How does a protein get a grip on a surface where charged and greasy groups lie side by side? Carboxylates give up their water reluctantly, while aromatic rings offer faces that can be covered. Our target, a bacterial DUF2249 domain-containing protein, posed that problem with glutamate-rich strands beside a tyrosine-bearing helix.

This was the target's sequence: MSTELDVRQEPPARRHQLIFETWNRLTPGDAFELVNDHDPKPLYYQFAAEHGGQFEWEPLEEGPETWRIRIARVAA

And this was the nanobody we started from: QVQLQESGGGLVQAGGSLRLSCTTSGFTDSILYVSWFRQAPGEEREFVGRIYILSGRARYADSVKGRFTISRDNAKNTFYLQMNSLKTEDTAVYYCAARDILTRETYWGQGTQVTVSS

Here is the predicted structure of the unmutated complex.
Amino acid sequence: MSTELDVRQEPPARRHQLIFETWNRLTPGDAFELVNDHDPKPLYYQFAAEHGGQFEWEPLEEGPETWRIRIARVAA
Amino acid sequence: QVQLQESGGGLVQAGGSLRLSCTTSGFTDSILYVSWFRQAPGEEREFVGRIYILSGRARYADSVKGRFTISRDNAKNTFYLQMNSLKTEDTAVYYCAARDILTRETYWGQGTQVTVSS
Repeated sequence: MSTELDVRQEPPARRHQLIFETWNRLTPGDAFELVNDHDPKPLYYQFAAEHGGQFEWEPLEEGPETWRIRIARVAA
Repeated sequence: QVQLQESGGGLVQAGGSLRLSCTTSGFTDSILYVSWFRQAPGEEREFVGRIYILSGRARYADSVKGRFTISRDNAKNTFYLQMNSLKTEDTAVYYCAARDILTRETYWGQGTQVTVSS
């Protein structure tokens, strides 16, 4: 069962914390699906800067209303 | 924007090996991954495999897993598809494609023919 993190009901100020808390709980080889109401492009660049080489990013839905991204933690 | 060109296709005997190249040019800083696809006459385009730029890891379709390997050169302008233990059903036009996170477009090469004879 794939873990989904839907932040659309969360205040914008809390979304970033929830996303990175979810990421931090992943074991290598695991993934979650982020569901957002805005383009998460800035989040991609933060992951690239902080976890480059350790994550994979797969756009599954690209708006305009629903943005769904599979974020995987790279297996060792 | 990124531009792609495949090369290295040709005729090879079943059981043989062939290495395809995908040369990239233009703006490449926002490329998320590079994929290989193939298409046989009268069939839909089939996913072969993909390499994620930041992690360097590759994923493969079940039909080619263990036989094909995707890699990238040190200059990072060229991606390779190493094809081993080739079968006649691997005969197709092979395409590389790049997914750009900024433009959200997929950019395709023109394709290179691979023919595997029995």

Every structure and binding effect here was inferred by computation, and none was measured. Residues are numbered sequentially along each chain, without an antibody scheme. Each mutant was built on the running best, initially the starting nanobody, and compared with it.

The first mutant was R57Y+R99K. In CDR2, R57 had rested on target V74 and hydrogen-bonded to the backbone of A75, while R99 in CDR3 formed a salt bridge with target E62. The variant was predicted to bind about as well as the running best, and was set aside. K99 kept the bridge, suggesting that either cation could serve. Y57 only grazed target E56, which lost its hydrogen bond from binder S55.

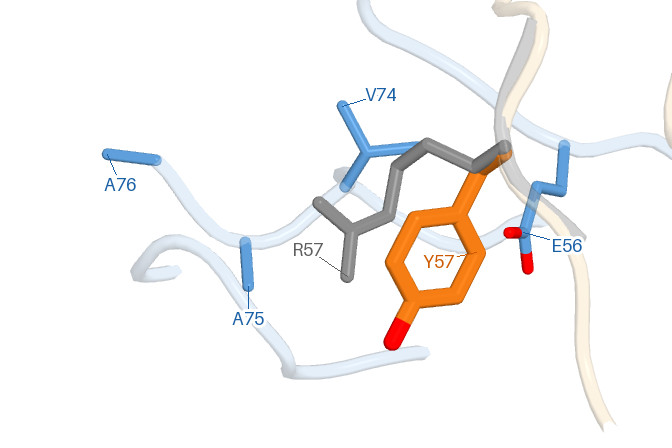
R57Y is shown with the old side chain gray, the new one orange, and target E56, V74, A75 and A76 blue. Each close-up shows one of several predicted models, with close polar atoms joined by dashes; the text follows the consensus of the predictions, so the two can differ.

Next came S55D+L102Y. S55 in CDR2 had hydrogen-bonded to target E56, and L102 in CDR3 had held target K41 through packing and a backbone hydrogen bond. In the model, this looked like a far worse binder. No reliable placement emerged, though an aspartate beside a glutamate would plausibly be repelled.

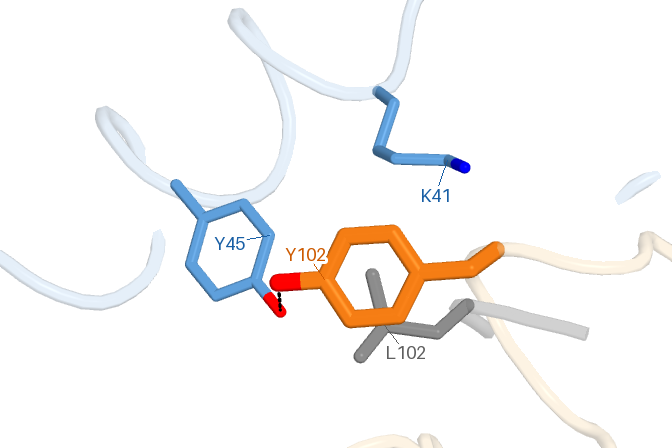
L102Y is shown beside target K41 and Y45.

L32W+L102D changed that same neighbor of target K41, along with the CDR1 leucine lying on target Y44, W57 and P59. Together they gave a severely compromised predicted affinity. The complex was too uncertain to read; tryptophan's bulk or the cost of desolvating aspartate could have been responsible.

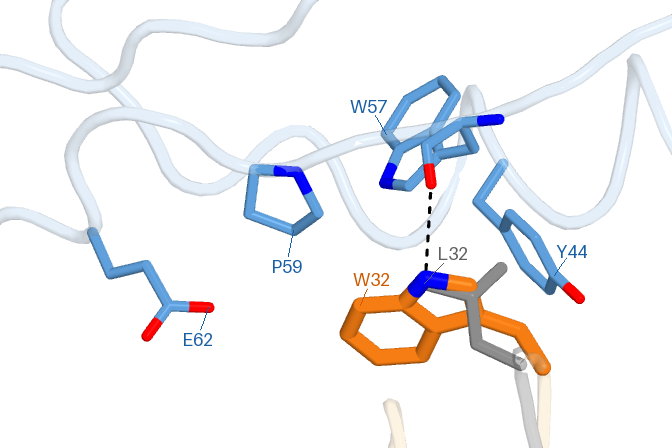
L32W appears with target Y44, W57, P59 and E62.

In L32N+R99L, the changes fell on that CDR1 leucine and on the arginine paired with target E62. Binding was expected to become much weaker. There was no trustworthy pose, but putting an amide on a hydrophobic patch while deleting a salt bridge probably mismatched both surfaces.

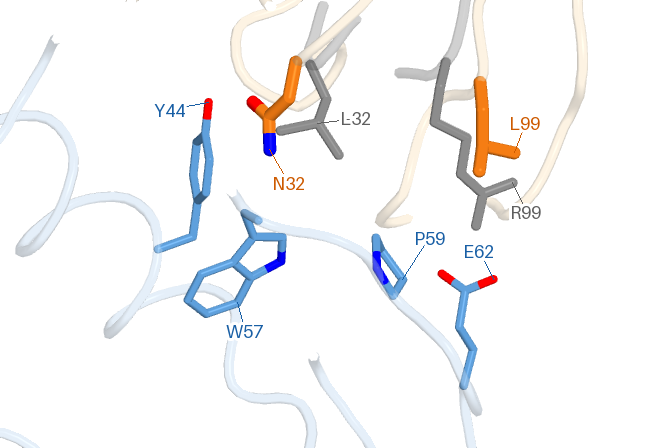
L32N+R99L is overlaid on the earlier pose, near target Y44, W57, P59 and E62.

Y52I+L102F brought in Y52 of CDR2, which had leaned on target E56 and hydrogen-bonded to E58, together with the leucine against target K41. This mutant was predicted to bind far less avidly. Its contacts could not be assigned, although a short, branched isoleucine might cover the strand less well than a flat ring.

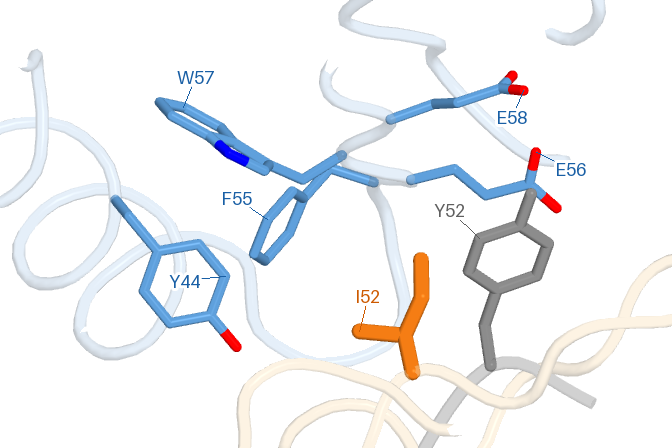
Y52I is drawn with target Y44 and F55 through E58.

Y52V+R99D replaced the same tyrosine over target E56 and E58, plus the arginine bridging to E62. It looked, computationally, like a much poorer binder. The model settled on no clear arrangement. Losing the ring may have hurt, as may pointing an acid at target E62.

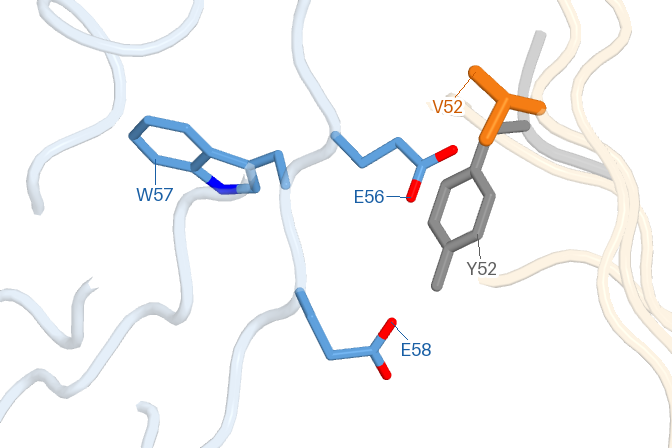
Y52V is laid onto the earlier pose beside target E56, W57 and E58.

Then came Y33R+R104Y. Y33 in CDR1 had only brushed target W57, whereas R104 in CDR3 had paired with target D39 and lain against W67. Predicted affinity was conserved, and the starting design stayed. R33 now formed a salt bridge with target E58, while binder R50 lost its own. Y104 hydrogen-bonded to target D39 and packed against it and K41. Apparently, one set of interactions had been traded for a comparable one.

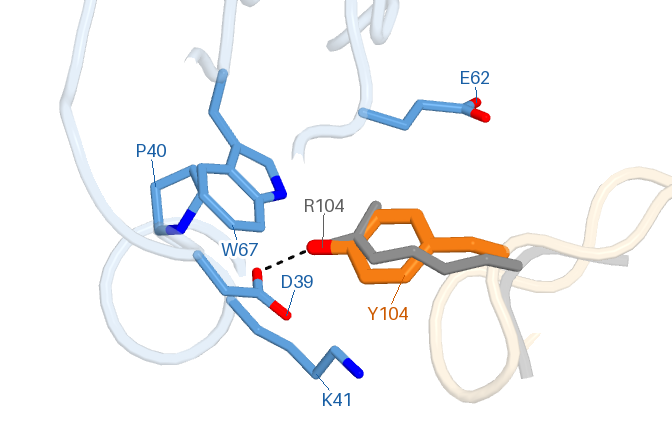
R104Y is shown among target D39, K41, E62 and W67.

S55Y+L102Y put tyrosines in place of the serine bonded to target E56 and the leucine on target K41. These changes were expected to weaken binding greatly. With no dependable structure, I can only suggest that one or both rings were hard to accommodate.

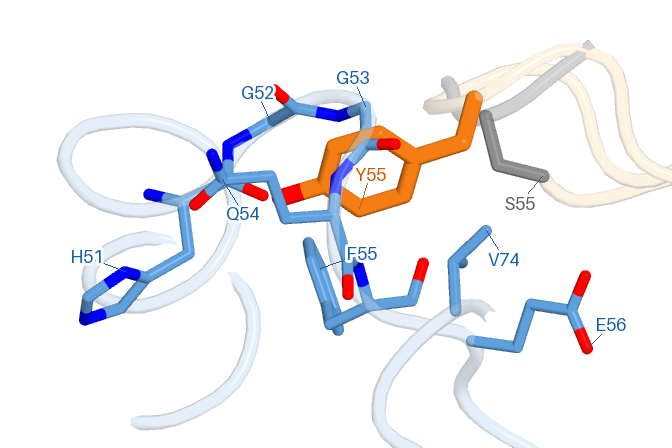
S55Y is superimposed on the earlier pose, near target G53, E56 and V74.

D29S+L102R altered a CDR1 aspartate with no persistent target contact, and again the leucine on target K41. The prediction was for binding about as avid as the running best's, and neither change was kept. R102 retained the backbone hydrogen bond to K41 without the packing, S29 skimmed target Y44, and binder I101 reached target W57. So leucine's packing seemed replaceable.

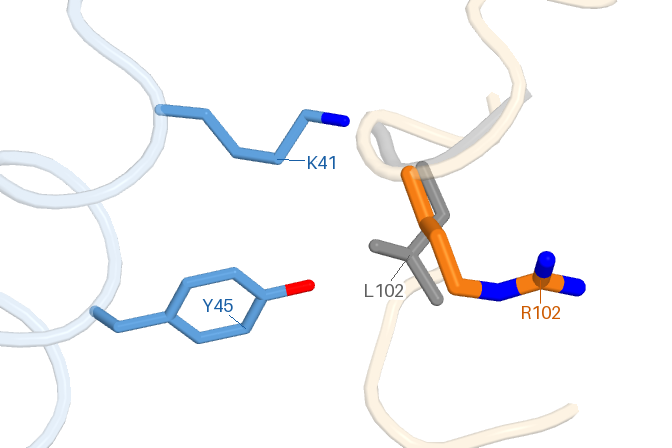
L102R appears next to target K41 and Y45.

L32Y+L54F made two leucines aromatic: L32, on target Y44, W57 and P59, and L54 in CDR2, on target A48 and F55. The modelled variant looked like a worse binder than the running best. Its position was uncertain, so crowding by either ring remained only a possibility.

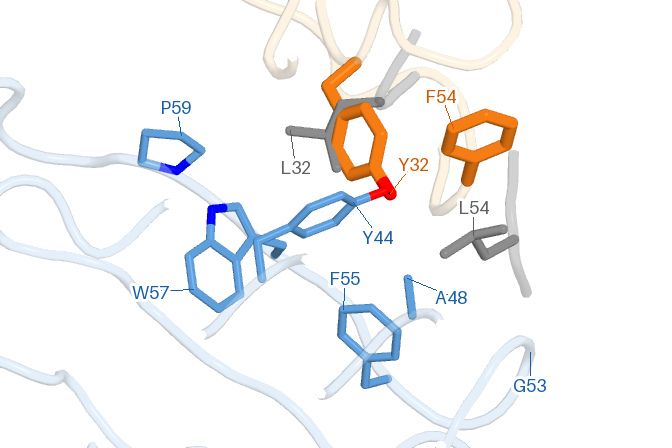
L32Y+L54F is drawn with target Y44, A48, F55, W57 and P59.

With Y52R+S55N, both original residues had touched target E56, and the tyrosine had also bonded to E58. Computed affinity was badly compromised. No convincing complex appeared. You might have expected arginine to suit those glutamates, but in this pairing, opposite charge apparently could not make up for what was removed.

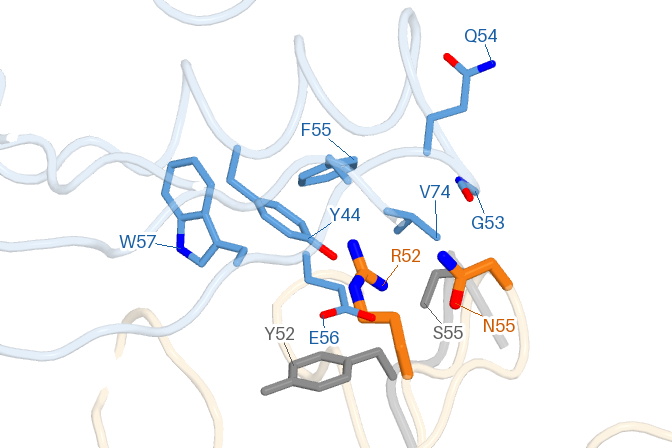
Y52R+S55N is placed on the earlier pose, with target Y44, G53 through W57, and V74.

Y52F+L102N removed the hydroxyl that had bonded to target E58 and exchanged the leucine on target K41 for a small amide. Binding was expected to be much tighter, and this became the running best. F52 packed against both E56 and E58 of the target, N102 hydrogen-bonded to target Y45, and binder I101 gained contact with target W57. Glutamate has a nonpolar stem, which may have suited phenylalanine, while asparagine offered a polar partner for the helix tyrosine. Neither change was tested alone.

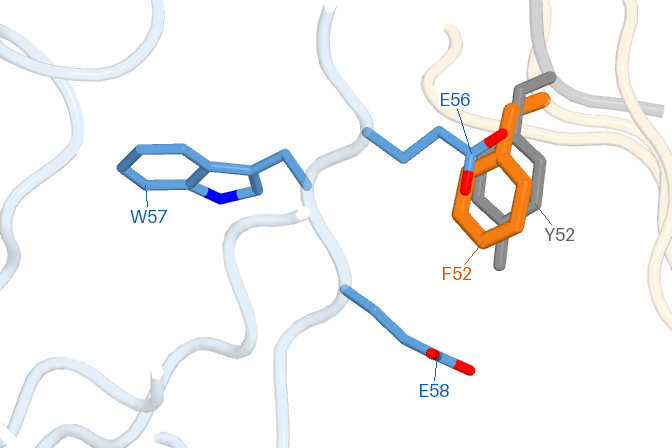
Y52F is shown against target E56, W57 and E58.

On that background came Y33W+L54Q. Y33 had been at the fringe of target W57 and P59, and L54 had sat on target A48 and F55. The mutant was predicted to bind about equally well, and was not carried forward. W33 found no lasting contact. Q54 kept touching target F55 and hydrogen-bonded to Y44 and the G53 backbone, so polar bonds may have compensated for lost hydrophobic packing.

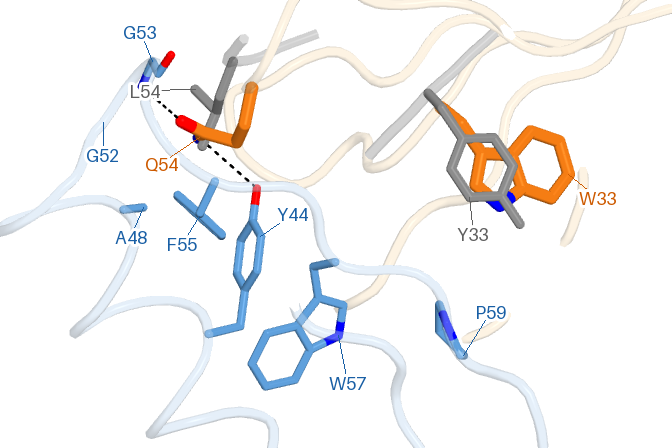
Y33W+L54Q appears with target Y44, A48, G53, F55 and W57.

L32Y+F52Y enlarged the leucine on target Y44, W57 and P59, and restored the hydroxyl to the ring over E56 and E58. This looked like a far worse binder in the calculation. No pose could be trusted. The returning hydroxyl was a possible culprit, but the pair could not separate its effect from that of Y32.

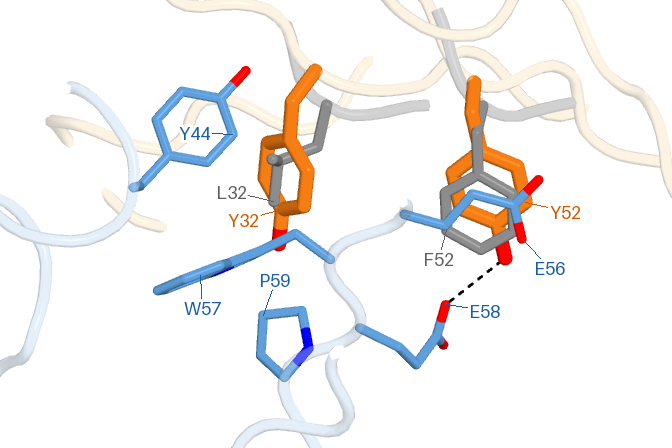
L32Y+F52Y is shown with target Y44 and E56 through P59.

R50H+R104V replaced the CDR2 arginine paired with target E58 and the CDR3 arginine engaging target D39 and W67. The changes left predicted affinity heavily compromised. The geometry was unresolved, but valine and a mostly neutral histidine would be unlikely to maintain those salt bridges.

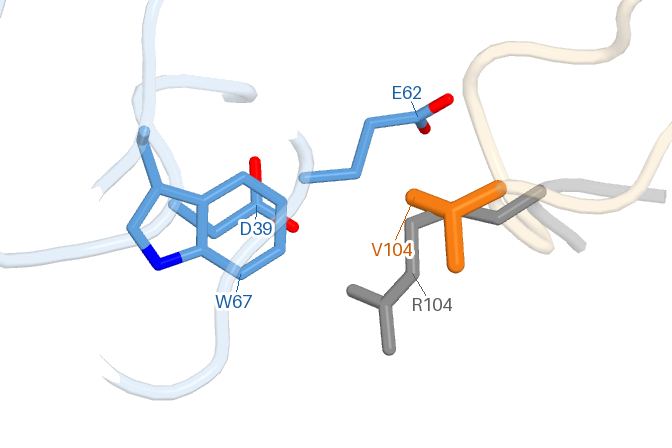
R104V is drawn near target D39, E62 and W67.

Now consider L32Y+R57S. L32 still lay on target Y44, W57 and P59, and in this background R57 packed against target E56 and V74, forming a salt bridge with E56. The pair was predicted to make binding far tighter, and joined Y52F+L102N in the running best. Y32 covered the same patch as leucine had, and S57 took over the hydrogen bond to E56 from binder S55. Binder L54 also gained target G52, and I101 gained target Y45.

A broader ring plausibly suited that aromatic and proline surface. Remember, though, that L32Y had fared poorly beside L54F and beside F52Y. Either those partners masked a benefit, or its fit depended on context, or R57S supplied much of this gain.

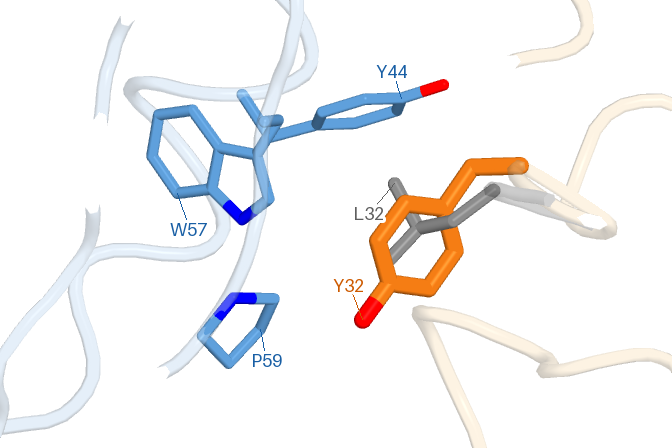
L32Y appears against target Y44, W57 and P59.

N102V+R104G changed the asparagine bonded to target Y45 and the arginine on target D39 and W67. This variant was expected to bind much less avidly than the running best. V102 made a backbone hydrogen bond to target K41, G104 held nothing consistently, and binder I101 lost its packing on target K41 and Y45. Stripped of those polar side chains, and with a flexible glycine, CDR3 had probably loosened.

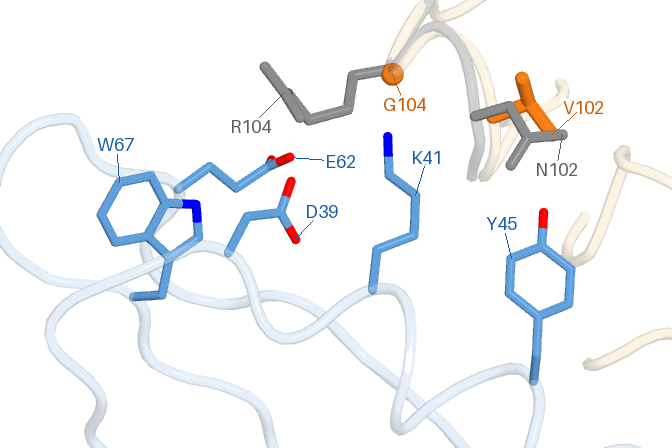
N102V+R104G is shown with target D39, K41, Y45 and W67.

F52E+R59S involved the ring over target E56 and E58, and a CDR2 arginine that bridged to E58 while lying against the like-charged target R70. The model made it look like a far worse binder. It gave no credible pose, but adding an acid between glutamates while removing a cation likely outweighed any relief from repulsion by R70.

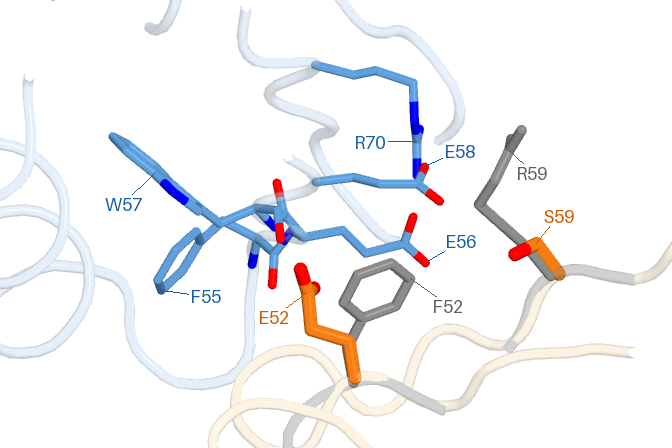
F52E+R59S is overlaid on the earlier pose, with target F55 through E58 and R70.

F52W+N102Y enlarged both the ring on target E56 and E58 and the residue bonded to target Y45. Predicted affinity was sharply compromised. W52 packed on E56 and hydrogen-bonded to the backbone of target W57, but no longer covered E58, and binder R59 switched its bridge from E58 to E56. Y102 scarcely met target K41 and Y45. The larger rings seemed to disturb more than they added.

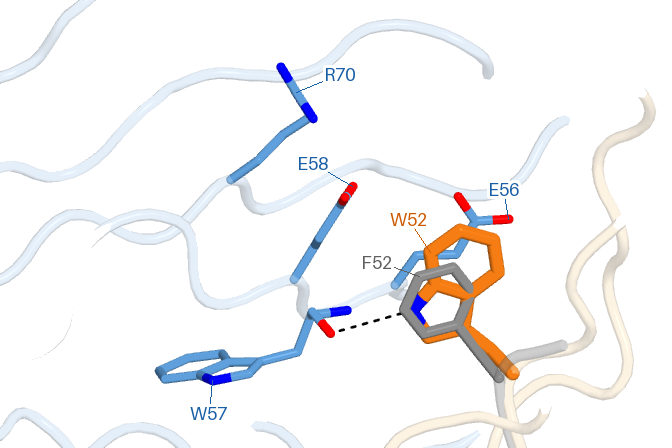
F52W is drawn beside target E56, W57, E58 and R70.

The best design overall therefore carried L32Y+Y52F+R57S+L102N. It was predicted to bind far better than the starting nanobody, with a confidently modelled interface.

This was its sequence: QVQLQESGGGLVQAGGSLRLSCTTSGFTDSIYYVSWFRQAPGEEREFVGRIFILSGSARYADSVKGRFTISRDNAKNTFYLQMNSLKTEDTAVYYCAARDINTRETYWGQGTQVTVSS

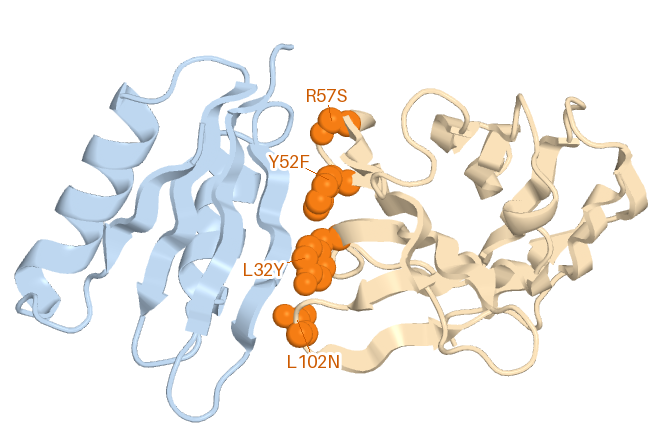
The whole final complex shows the target in pale blue, the binder in pale orange, and side chains that differ from the start as orange spheres.

So what did this target want? For packing, the predictions favored tyrosine at binder position 32 over target Y44, W57 and P59, at least alongside F52 and S57. At 52 they favored phenylalanine across target E56 and E58, with a serine at 57 bonding to E56. Binder L54 and I101 covered the helix and its surroundings, although glutamine was tolerated at 54. At 102 they preferred asparagine, within reach of target Y45. Around these, binder R50 and R59 met target E58, R99 met E62, and R104 met D39. Substitutes that kept a polar link, lysine at 99 or tyrosine at 104, appeared acceptable.

The predictions disfavored mutants with aliphatic, charged or tryptophan side chains at 52, aromatic rings at 102, acids facing the target's glutamates, or arginines removed with nothing to replace their bonds. Because every mutant carried two changes, take these as preferences among combinations, and judge each side chain together with its neighbors.